# Fitting a nanobody to a ThiS family protein

The target is a bacterial protein of the ThiS family, a group known for small sulfur carriers. Its binding site combines a patch of beta sheet, a short helical stretch and nearby loops, including the C-terminal tail.

Target sequence: MPTVHFTANLQRHVASPTIVVEGATVGEVLAAVFEQNPRLRGYVVDEQGAVRKHMNVFIDGVQLRDRAGTSDAVTPESEIYVIQALSGG

The binder is a 119-residue nanobody that starts as: EVQLVESGGGVVQPGGSLRLSCAASGFTISSYFMSWVRQAPGKGPEWVSSIDKSNGMKMYADSVKGRFTISRDNSKNTLYLQMNSLRPEDTALYYCAKDVPTYWPEGRSSQGTLVTVSS

Modelled complex:
């Protein structure tokens, strides 16, 4: 099962420990994350489900390409990082 | 207590290379998600790159991917940024940080290192 990591600055606002979830796409992984921690949804995605402009998502070191549909493929060995970028820039 | 000291900046021509260093004291860099951030004249701060604490997974902003390489030497408690194929748009004051800062500049203990890419 893929492993999802969150930066410490996001954890200051909402509990977001490293979590292992099922999913074959980023969208499925994020849905599983939000199921376990619903408060994360608003920090990571907008009302249309697109990854927010200030959020960076990486799959095995490769930046998410489909921010709107989150269709990027994920494997059971994948390491996914959700990084809150600096908001002022 | 906690200190980060950046160095290695300078003036280079477009297409040139620089290697930035960030010497850390007061904490162990391998225990933290470490980042490089830059601020160009007249712009807000921009996240550049990060390296994960345990597995060393490296991540880059699209604007620098393929040109910059983040690394660390845990025995020297030092973070690095190798910058190749430099462009005028890379001109900025570069900082290292523990984690990814949420607001910049806030409580920084370092002055950064200036990179100027100009002919």
């Amino acid at each position: 099962m893929p492993t999802v990591h969150f930066t410490a600055n996001l954890q200051r606002h909402v509990a977001s420990p490293t979590i292992v979830v099922e999913g074959a796409t980023v969208g499925e992984v994020l849905a599983a994350v939000f199921e376990q921690n619903p408060r994360l949804r608003g920090y990571v995605v907008d009302e249309q489900g697109a990854v927010r402009k200030h959020m960076n998502v990486f799959i095995d070191g490769v930046q998410l390409r489909d921010r709107a549909g989150t269709s990027d493929a994920v494997t059971p060995e994948s390491e996914i990082y959700v990084i809150q970028a600096l908001s002022g820039g | 207590e906690v200190q980060l000291v950046e160095s290695g900046g300078g003036v280079v021509q477009p297409g040139g290379s620089l290697r930035l260093s960030c010497a850390a004291s007061g904490f162990t860099i391998s225990s933290y998600f470490m980042s490089w951030v830059r601020q160009a004249p007249g712009k807000g701060p921009e996240w550049v790159s990060s390296i994960d604490k345990s597995n060393g997974m490296k991540m880059y902003a699209d604007s620098v991917k393929g040109r910059f390489t983040i690394s660390r030497d845990n025995s020297k408690n030092t973070l690095y940024l190798q910058m190749n194929s430099l462009r005028p748009e890379d001109t900025a004051l570069y900082y290292c940080a523990k984690d990814v800062p949420t607001y910049w500049p806030e409580g920084r203990s370092s002055q950064g290192t200036l990179v100027t890419v100009s002919s």

Numbering runs sequentially along each chain, with no antibody scheme. The target offers Phe58, Tyr81 and Ile83 on its strands, Ala8, Asn9 and Arg12 on the helical stretch, and Leu86 on its tail. Nothing here is measured: structures and outcomes alike are computed.

## Around target Tyr81 and Asn9

Problem: How is binding affected by changing aspartate 52 to threonine in CDR2, the second binding loop?

Solution: Negatively, the model predicts. Binder Asp52 rests against target Tyr81 and hydrogen-bonds to it. The variant has no reliable pose, perhaps because threonine's hydroxyl cannot stand in for the carboxylate.

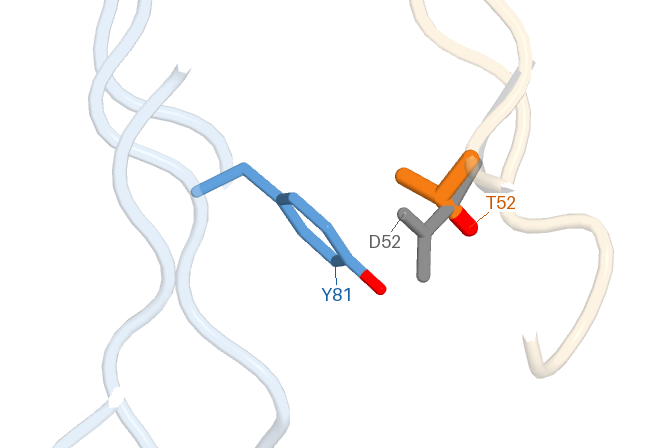
Aspartate 52 to threonine, overlaid on the earlier pose, with the old side chain gray, the new one orange and target Tyr81 blue. The close-ups each come from a single predicted structure, whose polar contacts are dashed; the description keeps to bonds found in a majority of the models.

Problem: Does threonine 102 to glutamine, in CDR3, make this binder stickier?

Solution: No, it is predicted to be about equally sticky. Threonine grazes target Asn9 and Arg12, while the longer glutamine settles against both, and binder Asp99 gains a hydrogen bond to target Ala8's backbone. The extra contact brings no clear advantage, so the edit is dropped.

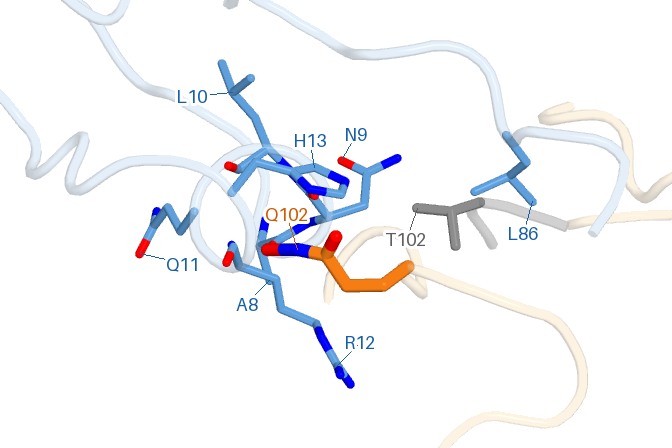
Threonine 102 to glutamine, near target Ala8, Asn9 and Arg12.

Problem: Can valine 100 to aspartate be regarded as beneficial for engaging the target?

Solution: No, it is predicted to be detrimental. Binder Val100 touches target Ala85 and makes a backbone hydrogen bond to target Asn9. With aspartate the pose becomes uncertain, possibly because burying a charge is costly.

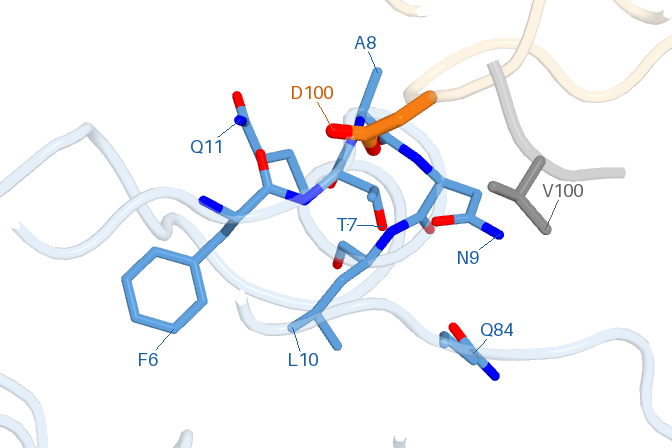
Valine 100 to aspartate, overlaid on the earlier pose near target Thr7 and Asn9.

Problem: Is aspartate 52 to glycine harmful or helpful to the complex?

Solution: Harmful, in the model, and no dependable pose emerges. Glycine has no side chain to bond with target Tyr81, which may be what this design misses.

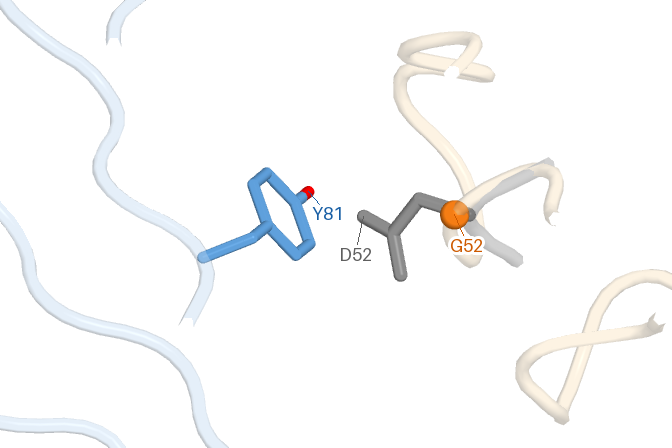
Aspartate 52 to glycine, beside target Tyr81.

## Across the sheet

Problem: How is binding affected by combining aspartate 52 to asparagine, methionine 59 to isoleucine, aspartate 99 to threonine and tyrosine 103 to histidine?

Solution: Very negatively, by prediction. Binder Met59 lies across target Phe58, Tyr81 and Ile83, whereas binder Asp99 and Tyr103 only skim the surface. Branched isoleucine may fit that patch poorly, but with several edits and no trustworthy pose, blame cannot be assigned.

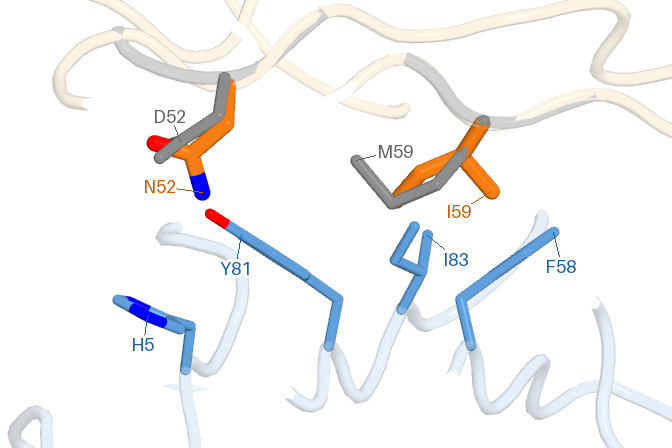
Methionine 59 to isoleucine and aspartate 52 to asparagine, overlaid on the earlier pose near target Phe58, Tyr81 and Ile83.

Problem: Do aspartate 52 to threonine, asparagine 55 to phenylalanine, methionine 59 to phenylalanine and valine 100 to leucine make the binder stickier?

Solution: No, less sticky, as computed. Both binder side chains that hydrogen-bond to target Tyr81, Asp52 and Asn55, are replaced, and the pose is unresolved. The threonine edit already hurts alone, so the others' roles are unclear.

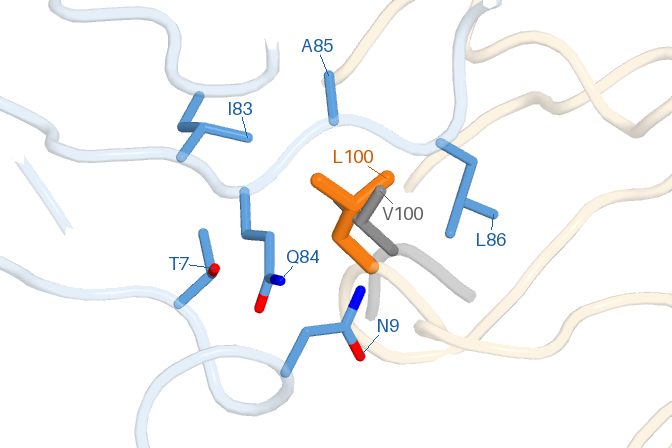
Valine 100 to leucine, near target Thr7, Asn9 and Leu86.

Problem: Can phenylalanine 33 to leucine, in CDR1, be considered beneficial?

Solution: No, it is predicted to be inconsequential. Binder Phe33 contacts target Thr7, Tyr81 and Ile83, while the smaller leucine just brushes Tyr81. The ring seems dispensable, but the starting design remains the running best.

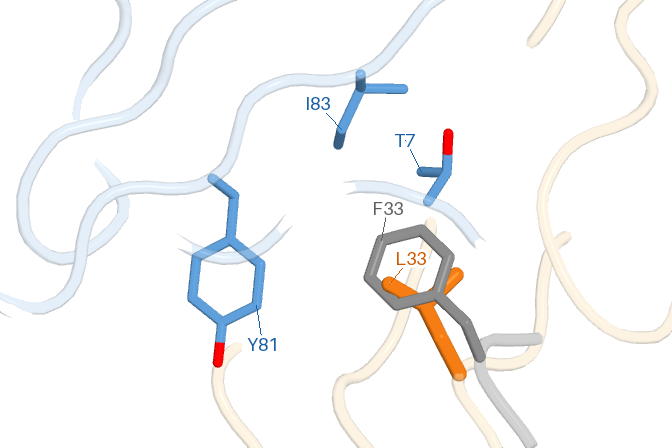
Phenylalanine 33 to leucine, with target Thr7, Tyr81 and Ile83.

Problem: Are asparagine 55 to valine, methionine 57 to lysine, methionine 59 to valine and threonine 102 to tyrosine together harmful or helpful?

Solution: Very harmful, the model suggests. Valine cannot reproduce binder Asn55's hydrogen bond to target Tyr81, and both methionines covering the sheet are gone. These are only possible causes, since the variant cannot be placed reliably.

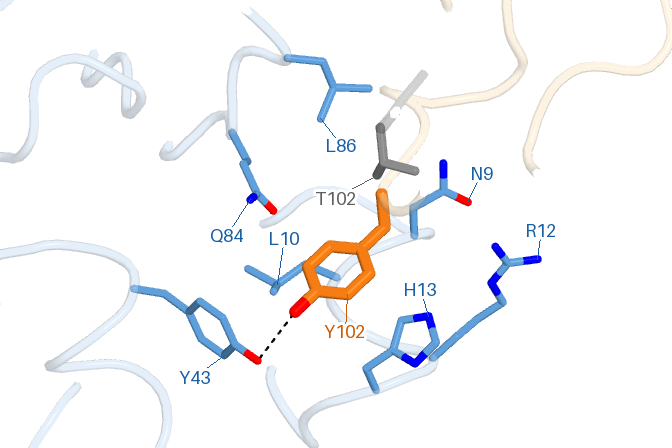
Threonine 102 to tyrosine, near target Asn9, Arg12 and Leu86.

Problem: How does binding respond to aspartate 52 to glycine, methionine 57 to isoleucine, threonine 102 to isoleucine and tryptophan 104 to phenylalanine?

Solution: Negatively, by prediction, with no settled pose. Binder Trp104 has no steady target contact to lose. Removing binder Asp52's bond to target Tyr81 could be enough to explain the result, given how glycine fares alone.

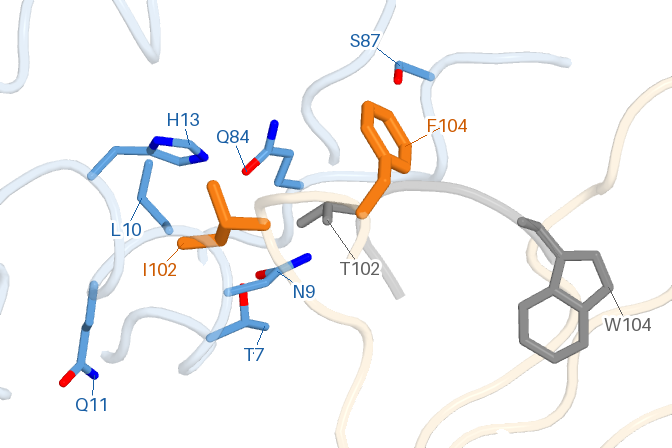
Threonine 102 to isoleucine and tryptophan 104 to phenylalanine, overlaid on the earlier pose near target Asn9 and Gln84.

Problem: Does methionine 57 to isoleucine alone make the binder stickier?

Solution: Yes, it is predicted to be stickier, and becomes the running best. Isoleucine keeps methionine's contacts with target Asp60, Glu79 and Tyr81, giving up Gly61. Elsewhere, binder Asp99 meets target Thr7 and bonds to the backbone of target Ala8, while binder Val100 and target Asn9 bond backbone to backbone. The stiffer side chain may seat the whole nanobody better, a benefit hidden in the previous combination.

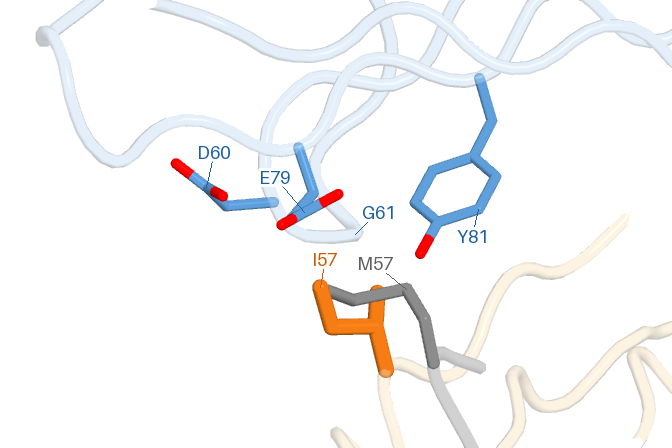
Methionine 57 to isoleucine, with target Asp60, Gly61, Glu79 and Tyr81.

## The binding loops, from helix to sheet

Problem: Can aspartate 52 to glycine, valine 100 to aspartate, tyrosine 103 to serine and proline 105 to leucine be regarded as beneficial?

Solution: No, they are predicted to be strongly detrimental, leaving the pose uncertain. Binder Tyr103 and Pro105 have no lasting target contacts. The likelier culprits are the first two edits, which face target Tyr81 and Asn9 and each hurt alone.

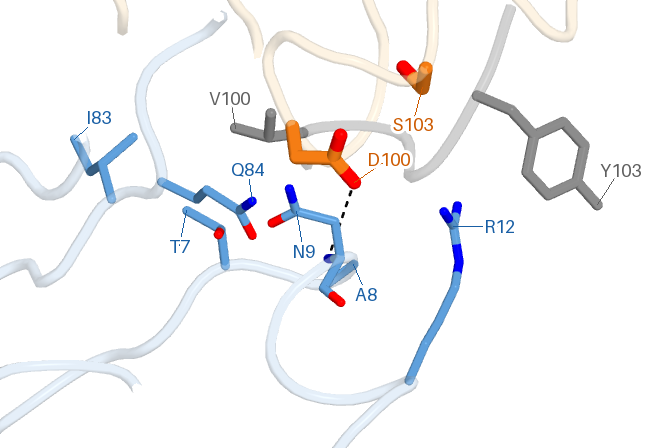
Valine 100 to aspartate and tyrosine 103 to serine, near target Thr7, Asn9 and Arg12.

Problem: Is it harmful or helpful to combine phenylalanine 33 to leucine, aspartate 52 to glycine, serine 54 to histidine and lysine 58 to arginine?

Solution: Helpful, in the model, and all four edits join Ile57 in the running best. The contacts do not explain why. Binder Leu33 keeps target Tyr81 but loses Thr7, and binder Gly52 gives up the hydrogen bond to that tyrosine. Like their predecessors, binder His54 has no steady contact and Arg58 only grazes target Gly61. No single edit earns the credit, but glycine is evidently tolerable in this company.

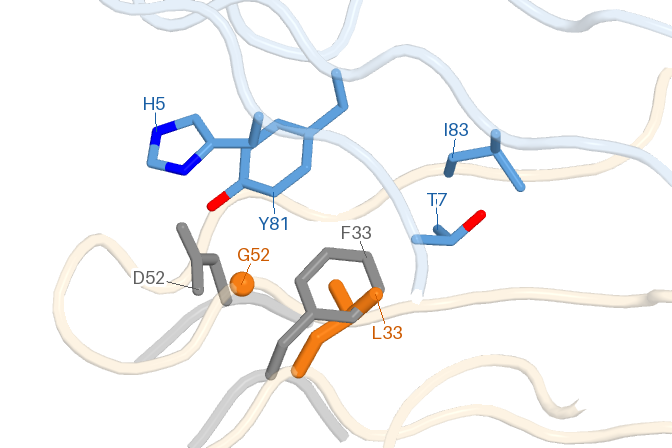
Phenylalanine 33 to leucine and aspartate 52 to glycine, near target Thr7, Tyr81 and Ile83.

Problem: How is binding affected by valine 100 to tryptophan?

Solution: Very negatively, as computed. Binder Val100 now nestles among target Thr7, Asn9 and Leu86, keeping its backbone bond to Asn9. Tryptophan yields no convincing pose and is probably too bulky for that space.

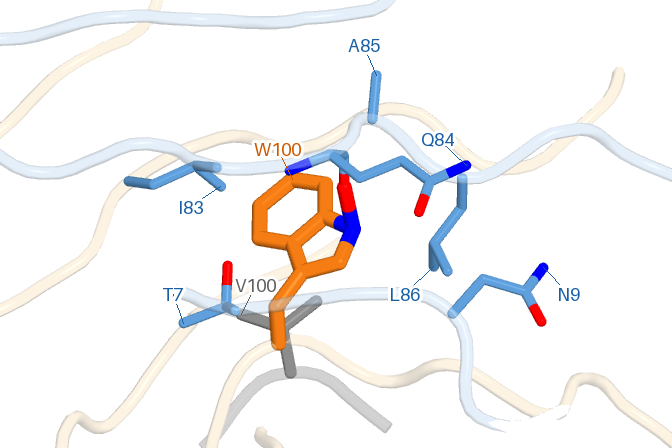
Valine 100 to tryptophan, among target Thr7, Asn9 and Leu86.

## In and around CDR2

Problem: Does serine 50 to aspartate make the binder stickier?

Solution: No, it is predicted to be far less sticky. Binder Ser50 lightly touches target Ile83. The variant lacks a reliable pose, plausibly because a carboxylate would shed water beside a hydrophobic side chain that offers nothing in return.

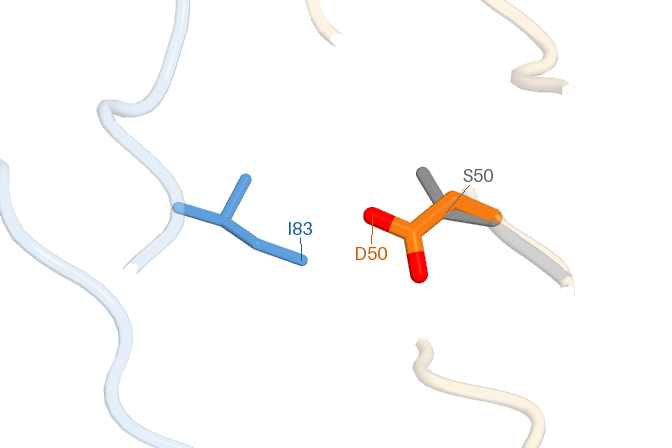
Serine 50 to aspartate, overlaid on the earlier pose beside target Ile83.

Problem: Can arginine 58 to tyrosine be counted as beneficial?

Solution: No, the model finds it strongly detrimental. Either residue only skims target Gly61. Although binder Trp47 and Ile57 gain contacts, binder Asn55 loses its hydrogen bond to target Tyr81, and binder Val100 loses its packing and backbone bond with target Asn9. The damage looks indirect, perhaps through a shift in how the nanobody sits.

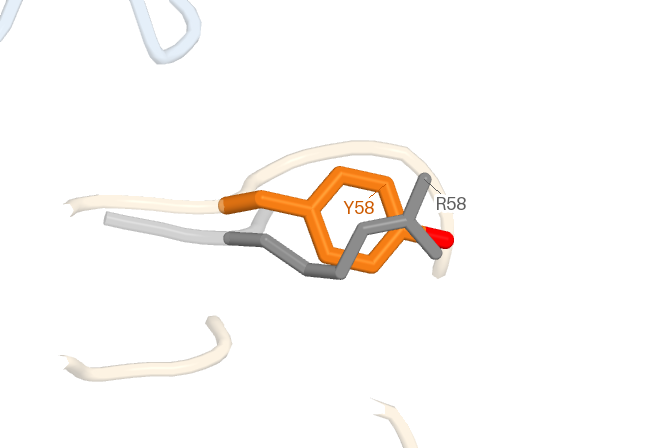
Arginine 58 to tyrosine, with no target residue close enough to draw.

Problem: Is lysine 53 to glutamate harmful or helpful to the complex?

Solution: Helpful, by prediction, and the edit is kept. Lysine scarcely reaches target Tyr81, whereas glutamate hydrogen-bonds to it, perhaps filling the role of the binder's former Asp52. At the target's tail, binder Gly44 gains a backbone bond with target Gly88, and binder Glu46 meets target Ser87 and Gly88.

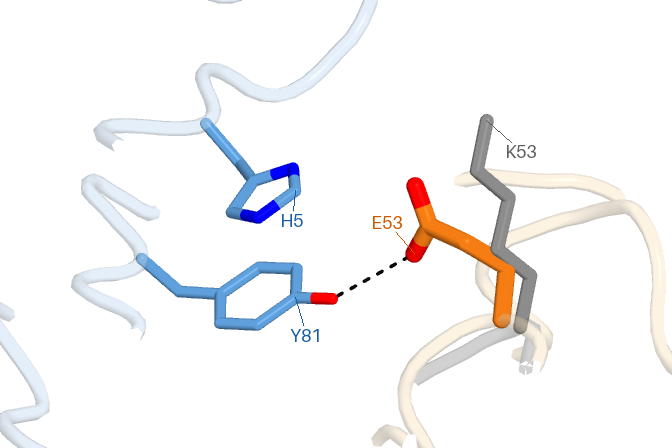
Lysine 53 to glutamate, beside target His5 and Tyr81.

## The whole interface

The overall best design carries Leu33, Gly52, Glu53, His54, Ile57 and Arg58. It is predicted to bind far better than the start, with a confidently modelled interface.

Final sequence: EVQLVESGGGVVQPGGSLRLSCAASGFTISSYLMSWVRQAPGKGPEWVSSIGEHNGIRMYADSVKGRFTISRDNSKNTLYLQMNSLRPEDTALYYCAKDVPTYWPEGRSSQGTLVTVSS

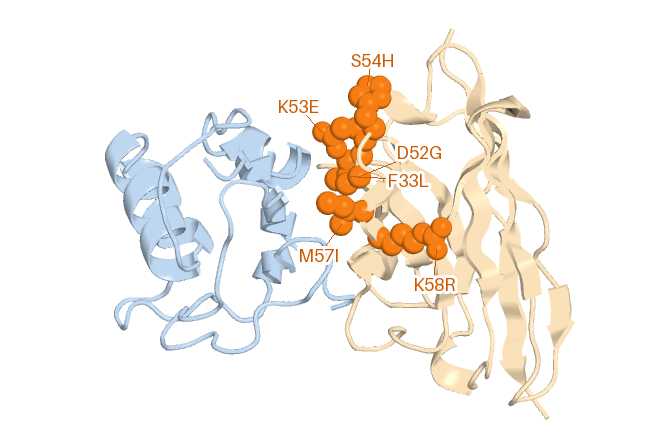
The final complex, with the target pale blue, the binder pale orange and side chains that differ from the start as orange spheres.

On the sheet, the predictions favor polar partners for target Tyr81, here binder Glu53 and Asn55, surrounded by hydrophobic packing. Binder Trp47 and Met59 cover target Phe58 and Ile83, though neither is edited alone. Isoleucine is preferred to methionine at binder position 57, and leucine suffices at 33.

At the helical stretch, they favor a compact valine at binder position 100, with binder Asp99 and Val100 bonding to the target's backbone. Binder Thr102 and Tyr103 meet target Arg12, while binder framework residues Gly44, Pro45 and Trp47 hold the target's tail through backbone hydrogen bonds.

The binder edits they argue against are aspartate at 50 or 100, tryptophan at 100, tyrosine at 58, and replacing Asp52 with threonine or glycine without other supporting changes.